# Shaping a minibinder for GlxA

The target is the putative helix-turn-helix transcriptional regulator GlxA from Streptomyces, possibly just one domain of it.

Target sequence: MEEDLGRDAALTIARHLVVFLRRPGNQAQFSAQLAAQTAHREPLRDVQRFITERPDADLSVEALATRARLSPRHFARAFRSETGMTPGRYVDRIRLEHARRLLEDTADGIEEISRTSGYGTPEAMRRAFVKTLGTPPAEYRRRFRTATTS

Starting binder, 71 residues: MSERERENRRLLRAYLRIFLESARNGQMYIGFFAARELRRIGLEEEARWFRELAYGPREDAIEAIEARLRQ

The predicted pose of the binder on its target:
Amino acid sequence: MEEDLGRDAALTIARHLVVFLRRPGNQAQFSAQLAAQTAHREPLRDVQRFITERPDADLSVEALATRARLSPRHFARAFRSETGMTPGRYVDRIRLEHARRLLEDTADGIEEISRTSGYGTPEAMRRAFVKTLGTPPAEYRRRFRTATTS
Amino acid sequence: MSERERENRRLLRAYLRIFLESARNGQMYIGFFAARELRRIGLEEEARWFRELAYGPREDAIEAIEARLRQ
């Protein structure tokens, strides 16, 4: 039963993240002049998929750079060129969006959501929600459910 | 302009003002609620724009909304 709810949540998140990953800034257009940069695109797209599929993994700049087979400095530059934002900011946004959608779409507990979204603890997730959205996770869920109940 | 288009423009401006006030008060999450309502009435691009602003810096959102309201 919980496995079914977790699978449904993951599918929901994957569907909603497709729009984010297909924004104009995330889909650089090919040209002959970009051929040299193409050598970095596939590893960078793999990193983006990995962040989306495993928000709970080690997503440090060092770990992501290793996955892309680049130095951290080269990785950060290439990633910003490809996505329009730093790796850290991208990870923060993906984790926040993942947690937000779980709060909206599931009954999963705050502790479970913090783990599966990559925050590790409810306190870390709370700090991210308050900093960016101005409300703690439990309050966000309560207000969302009140706003969608007619 | 049709009656529906006029009403949608009026509603969009109302949600812009709500989000602006909320952003000034640090309540960025209101952008997601406004986006949901904008999507419900068919304003998909505007809903996407609100969600993007809600994830971003408060000051950038305030500036962008103020500029849009001056149009």

The site is mostly helical. The target's L96, L133, Y140 and F144 offer nonpolar surface, among the charged R93, E97, R100, E104, D105 and R143. The binder meets it with its second and third helices.

All structures and outcomes here are model predictions, and experiments might show something different. Each mutant is built on, and compared with, the best design so far, called the parent.

## 1. Y29L and R51Y

The binder's Y29 packs against target L133, T135, Y140 and R143, hydrogen-bonds to R143, and pairs its backbone with that of L133. R51, in helix 3, only grazes target R100.

For this mutant, predicted binding deteriorates sharply. No reliable binding mode emerges. Leucine lacks tyrosine's reach and hydroxyl, which may matter, but the new ring at 51 could also be responsible.

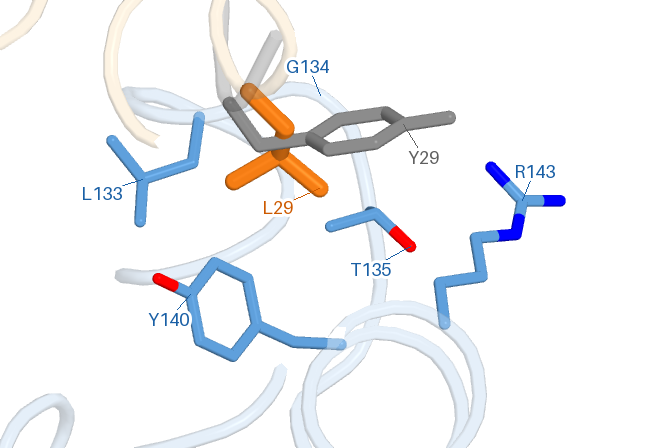
Y29L, overlaid on the parent's pose, by target L133, T135, Y140 and R143, with the old side chain gray, the new one orange and target residues blue. Throughout, dashed lines are the polar contacts of just the one model drawn; a bond that most other predictions lack is treated as absent in the text.

## 2. F32Y and R36Q

In helix 2, the binder's F32 rests on target R100 and L133, and R36 lies along target F144 and T148.

Next to the parent, the mutant is predicted to bind far worse, and its placement is uncertain. A hydroxyl at 32 may be hard to bury, while glutamine gives up arginine's length and charge.

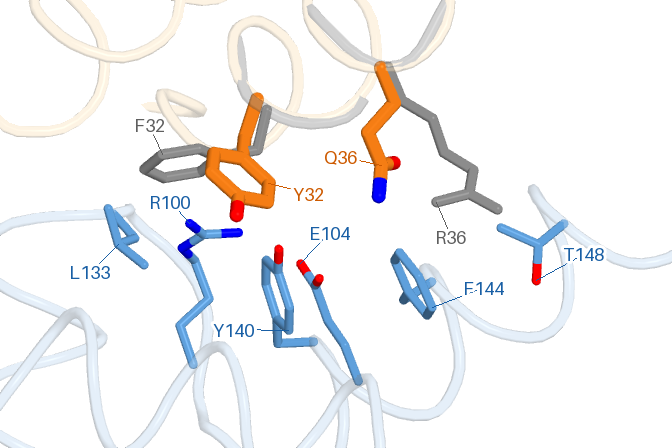
F32Y and R36Q, overlaid on the parent's pose, near target R100, L133, F144 and T148.

## 3. F32M and A54Q

The binder's F32 sits on target R100 and L133, while A54 in helix 3 lightly brushes target T132 and L133.

The computed outcome against the parent is a large loss. Both new residues keep their predecessors' partners, but the binder shifts. Its F33 reaches target A147, and its Y55 trades a hydrogen bond to target R100 for one to E97. Flexible methionine may fill the space less well than a ring, or glutamine may crowd position 54.

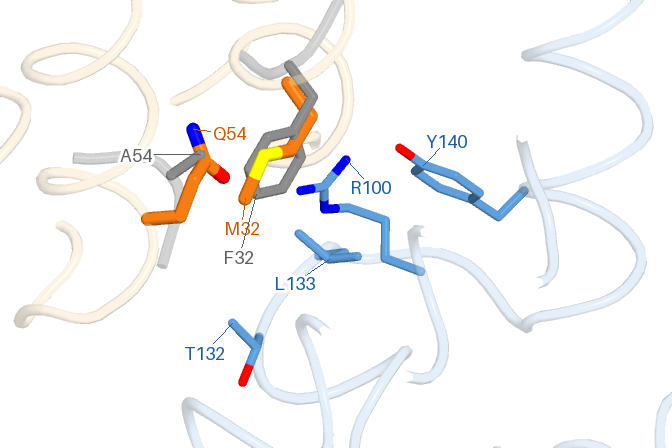
F32M and A54Q with target R100, T132, L133 and Y140.

## 4. Y29E and Y55K

Two binder tyrosines give way to charged residues. Y29 covers the target from L133 to R143, while Y55 lies on target R93, L96 and E97 and hydrogen-bonds to R100.

Binding probably deteriorates greatly, as the model finds no convincing arrangement. Although opposite charges lie near both positions, they seem unable to make up for two lost rings.

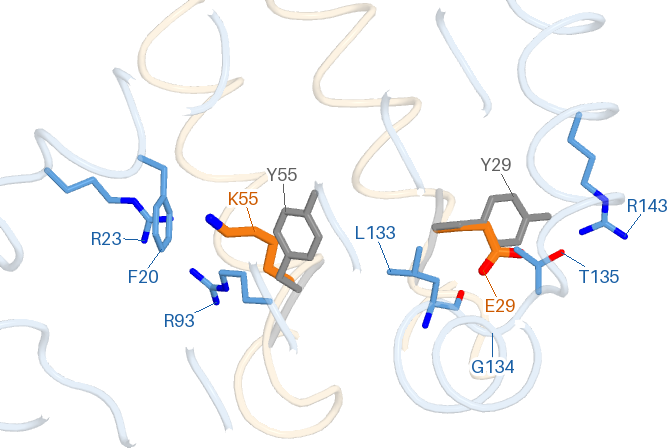
Y29E and Y55K, overlaid on the parent's pose, with target residues including R93, L133, T135 and R143.

## 5. E37R

The binder's E37, in helix 2, has no lasting contact with the target.

Next to the parent, E37R is expected to bind better. The arginine just reaches target A147 and S150, and the binder resettles so that its F33 also packs on A147. The longer side chain or reversed charge may favor this seating near the target's C terminus. This mutant becomes the parent.

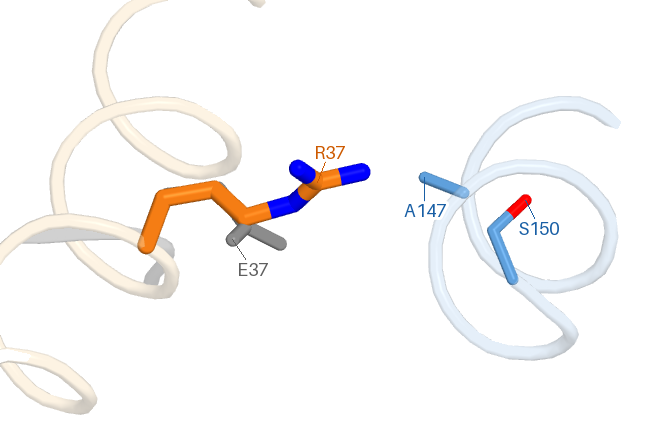
E37R beside target A147 and S150.

## 6. R36E and E52Q

The binder's R36 packs on target F144 and T148, and its E52 forms a salt bridge with target R93.

The predicted result is a heavy loss. E36 keeps the packing, but Q52 hardly meets R93. The binder's R40 gains packing and a backbone hydrogen bond at target T148, while its R51 comes close to the similarly charged target R100. The broken salt bridge is a plausible cost, as is an acid at 36 near target E104.

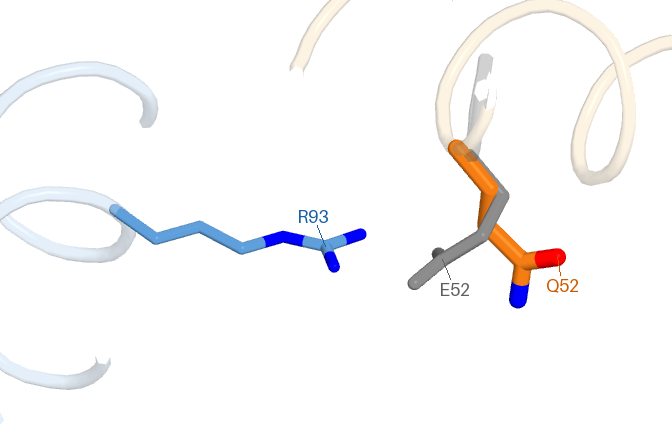
E52Q beside target R93.

## 7. F33L and G56E

The binder's F33 spans target Y140, R143, F144 and A147. G56, in the loop after helix 3, skims target R93.

For this mutant, modelled binding falls steeply, with no dependable pose. Leucine may fit the patch poorly, or the loop may need glycine's backbone freedom.

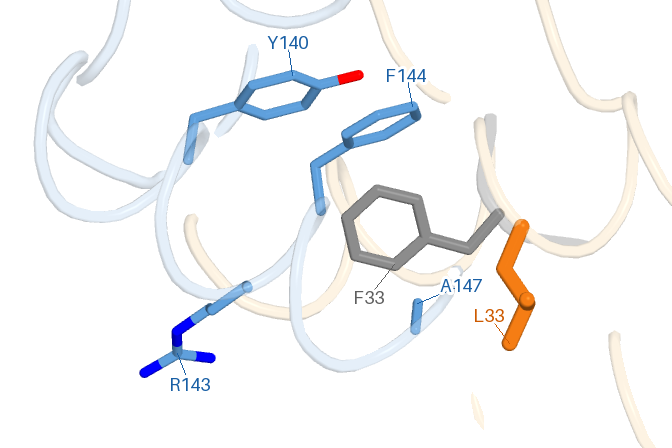
F33L, overlaid on the parent's pose, by target Y140, R143, F144 and A147.

## 8. Y29I and F33I

These binder rings sit one turn apart in helix 2. Both contact target Y140 and R143, with Y29 also reaching L133 and T135, and F33 reaching F144 and A147.

Compared with the parent, the mutant is predicted to bind better. The binder shifts, placing I29 on target Y140, R143 and F144, and I33 on F144, A147 and T148. Tyrosine's hydrogen bonds are gone, but the binder's Q27 now makes its own to target T135, R143 and the G134 backbone. The two compact side chains apparently permit a seating that brings Q27 into play. Both are carried forward.

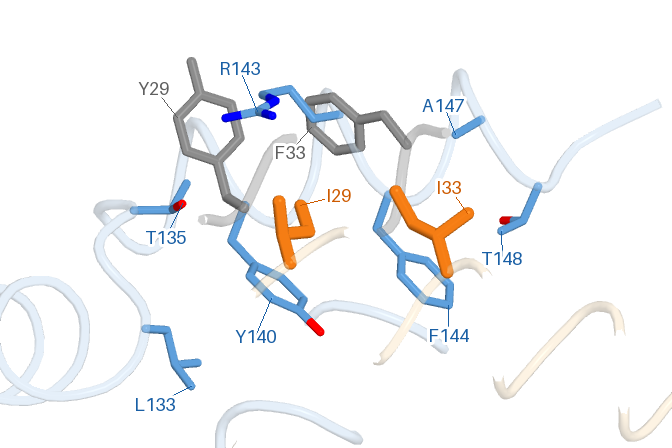
Y29I and F33I among target L133, T135, Y140, R143, F144, A147 and T148.

## 9. F32A and R40Y

The binder's F32 now touches target Y140 as well as R100 and L133. Its R40 hydrogen-bonds to the backbone of target T148.

The computed outcome is a large loss, and the complex has no well-defined geometry. Alanine likely leaves a hollow where the ring was, and tyrosine may not reproduce arginine's bond.

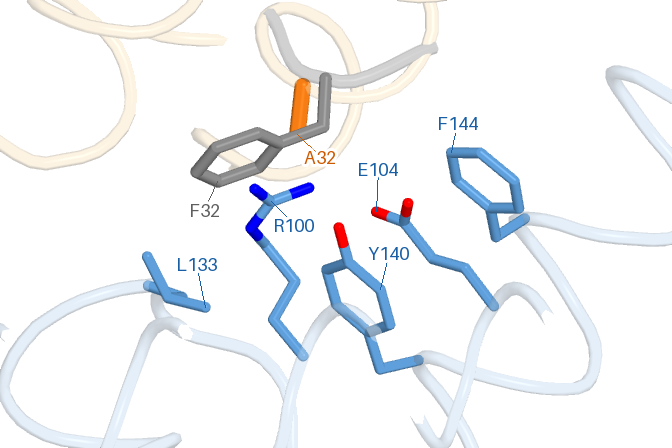
F32A, overlaid on the parent's pose, near target R100, L133, Y140 and F144.

## 10. G31A and E66R

Neither the binder's G31, in helix 2, nor its E66, in helix 4, makes steady contact with the target.

Binding probably improves with this pair. The new residues also stay clear of the target, so contacts do not explain the gain. Alanine favors helices more than glycine does and may steady helix 2, though the charge reversal could contribute. Both substitutions join the parent.

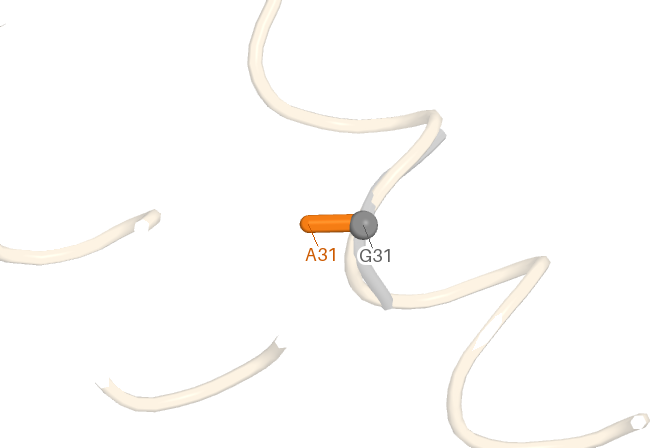
G31A, with no target residue close enough to be drawn.

## 11. I33F

This substitution restores the binder's original ring in place of I33, which packs on target F144, A147 and T148.

Next to the parent, I33F is predicted to bind worse. F33 settles on target Y140, R143 and F144, and the binder's I29 leaves F144 for L133 and T135. Binder Q27 loses its hydrogen bond to target R143, and binder R36 its salt bridge to target E104. With I29 present, isoleucine seems to suit 33 because it leaves these neighbors well placed.

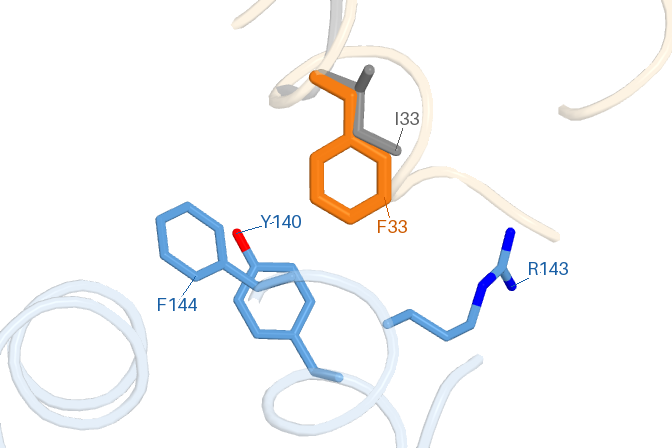
I33F by target Y140, R143 and F144, with the old binder overlaid on the new pose.

## 12. F32L

The binder's F32 at this stage contacts target R100, L133, Y140 and F144.

The predicted effect is a severe loss, with no trustworthy placement of the binder. This lone substitution suggests that nonpolar character is not enough, and that a broad, flat ring is needed to bridge these target residues.

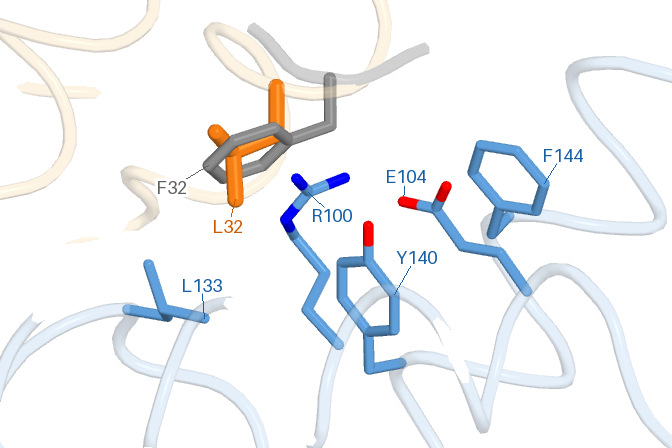
F32L among target R100, E104, L133, Y140 and F144.

## 13. F32W and R40D

The binder's F32, set between target R100, L133, Y140 and F144, gains a larger ring. R40, which bonds to the target's T148 backbone, becomes an acid.

For this mutant, expected binding deteriorates drastically, and no clear pose is found. Tryptophan may be too bulky, and aspartate cannot donate arginine's hydrogen bond.

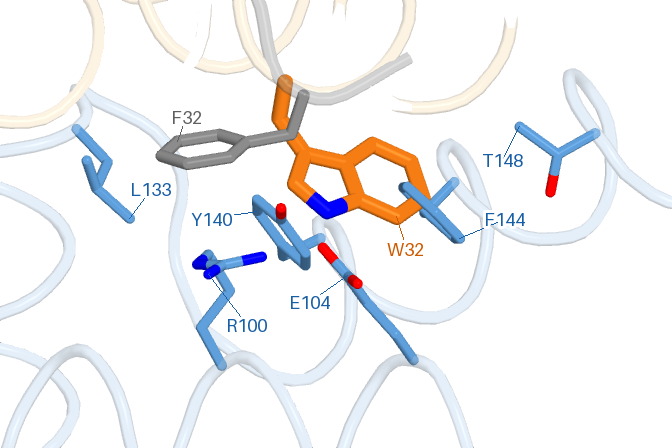
F32W, overlaid on the parent's pose, near target R100, L133, Y140 and F144.

## 14. R36H and R37Y

The binder's R36 forms salt bridges with target E104 and D105 and packs on F144 and T148. R37 hydrogen-bonds to the backbone of target A147.

Relative to the parent, the mutant binds worse in the model. Y37 keeps the backbone bond and adds packing on T148, but H36 retains only T148. The binder moves, and its R40 loses its hydrogen bond. The missing salt bridges are a likely cause, since histidine is shorter and mostly uncharged.

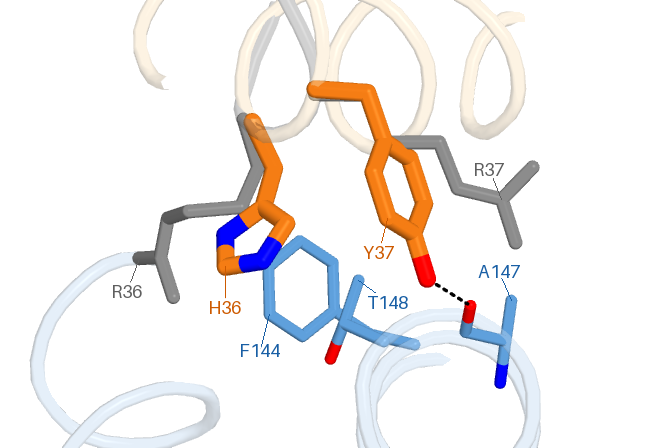
R36H and R37Y by target F144, A147 and T148, with the old binder overlaid on the new pose.

## 15. A54E

The binder's A54 makes only glancing contact with target T132 and L133.

The computed outcome for A54E is a large loss, leaving the binding mode unresolved. A light contact evidently need not mean spare room. Together with the earlier glutamine mutant, this suggests that a longer polar side chain fits badly beside target L133.

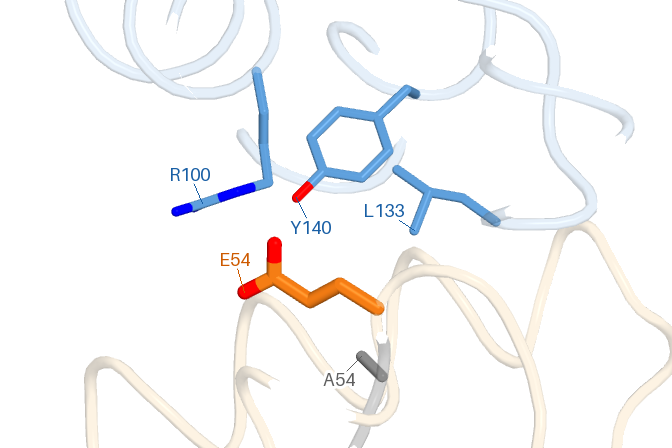
A54E, overlaid on the parent's pose, near target R100, L133 and Y140.

## 16. F32E and I33V

The binder's F32 touches target R100, L133, Y140 and F144, and its neighbor I33 covers F144, A147 and T148.

Binding probably deteriorates a great deal, and the model cannot place the binder with confidence. Glutamate might pair with R100, but it would bring charge into largely nonpolar surroundings. Valine also trims the adjoining packing.

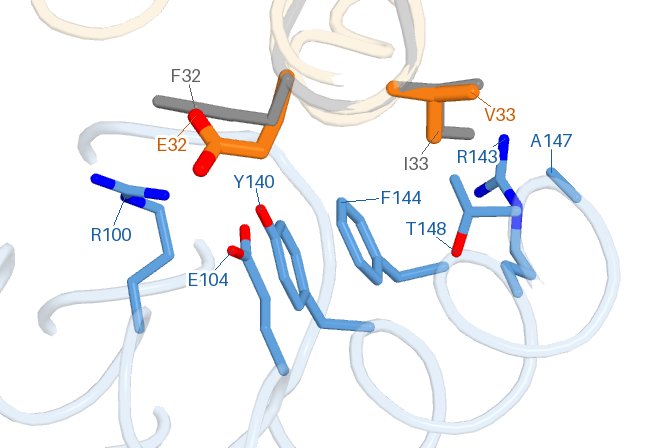
F32E and I33V, overlaid on the parent's pose, near target R100, Y140, F144 and A147.

## 17. I33V and R36P

The binder's I33 and R36 share target F144 and T148. I33 also reaches A147, and R36 pairs with E104 and D105.

Next to the parent, this mutant is predicted to bind much worse. V33 holds only A147, P36 makes no steady contact, and the binder shifts, breaking its R40 bond to target T148. Proline removes the salt bridges and may distort helix 2, so valine's share of the loss is unclear.

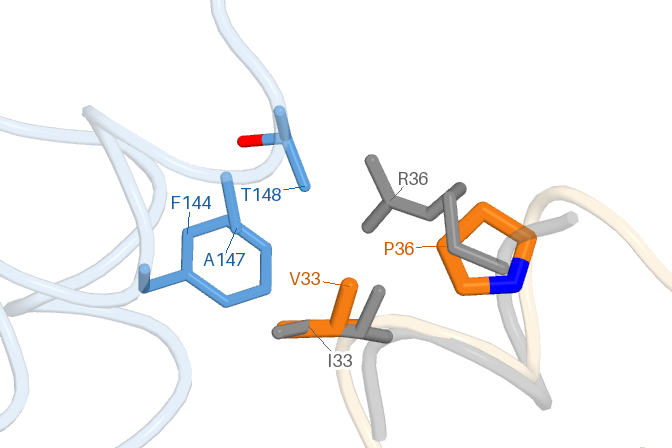
I33V and R36P by target F144, A147 and T148, with the old binder overlaid on the new pose.

## 18. F32Y and R51A

The binder's F32 lies against target R100, L133, Y140 and F144. Its R51 holds a positive charge close to target R100.

The modelled outcome is a major loss, without a credible pose. Removing R51 should ease repulsion, but any benefit is hidden. Both mutants with tyrosine at 32 fare badly, which points to the hydroxyl, although neither tests it alone.

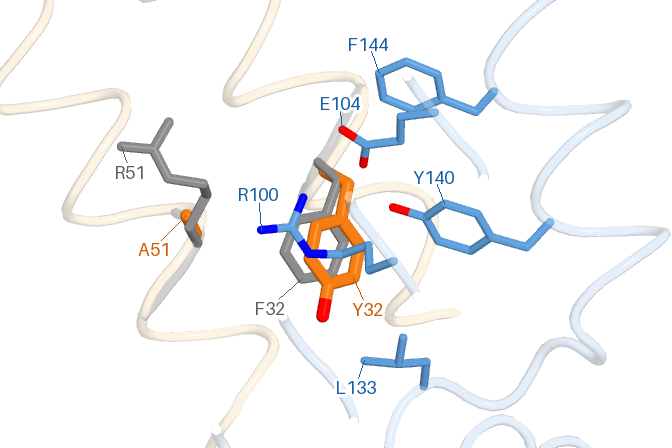
F32Y, overlaid on the parent's pose, among target R100, E104, L133, Y140 and F144.

## The resulting design

The best design is mutant 10, which carries Y29I, G31A, F33I, E37R and E66R. It is predicted to bind far better than the starting binder, with a confidently modelled interface.

Final sequence: MSERERENRRLLRAYLRIFLESARNGQMIIAFIAARRLRRIGLEEEARWFRELAYGPREDAIEAIRARLRQ

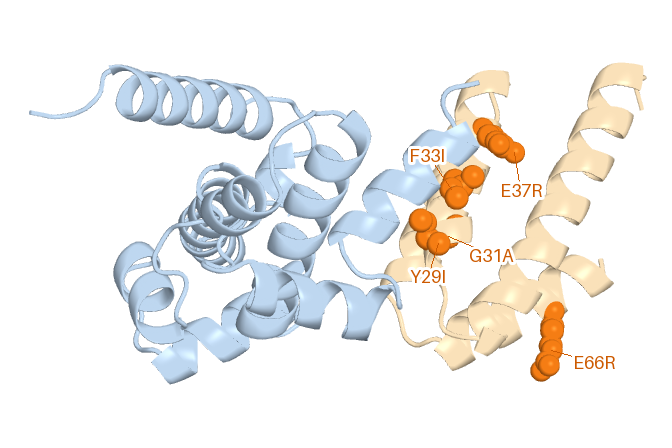
The whole final complex, with the target pale blue, the binder pale orange and side chains that differ from the start as orange spheres.

## What GlxA wants from a binder

The predictions favor a nonpolar face on helix 2, centered on phenylalanine at binder position 32 against target R100, L133, Y140 and F144. Every mutant replacing it fares far worse, though only leucine is tested alone. Isoleucines at 29 and 33 together suit the target surface from Y140 to T148, and the binder's M28 packs on L133 and bonds to its backbone.

Around this core, the favored design has glutamine at 27 for hydrogen bonds to target G134, T135 and R143. Arginine at 36 pairs with target E104 and D105, and arginines at 37 and 40 bond to the backbone of A147 and T148. On helix 3, glutamate at 52 meets target R93, and tyrosine at 55 covers R93, L96 and E97. Support for these roles comes mainly from modelled contacts and paired substitutions. Away from the interface, alanine at 31 and arginine at 66 are favored as a pair.

The predictions argue against changing the ring at 32, restoring phenylalanine at 33 beside I29, placing a long polar residue at 54, or giving up the positive charge at 36.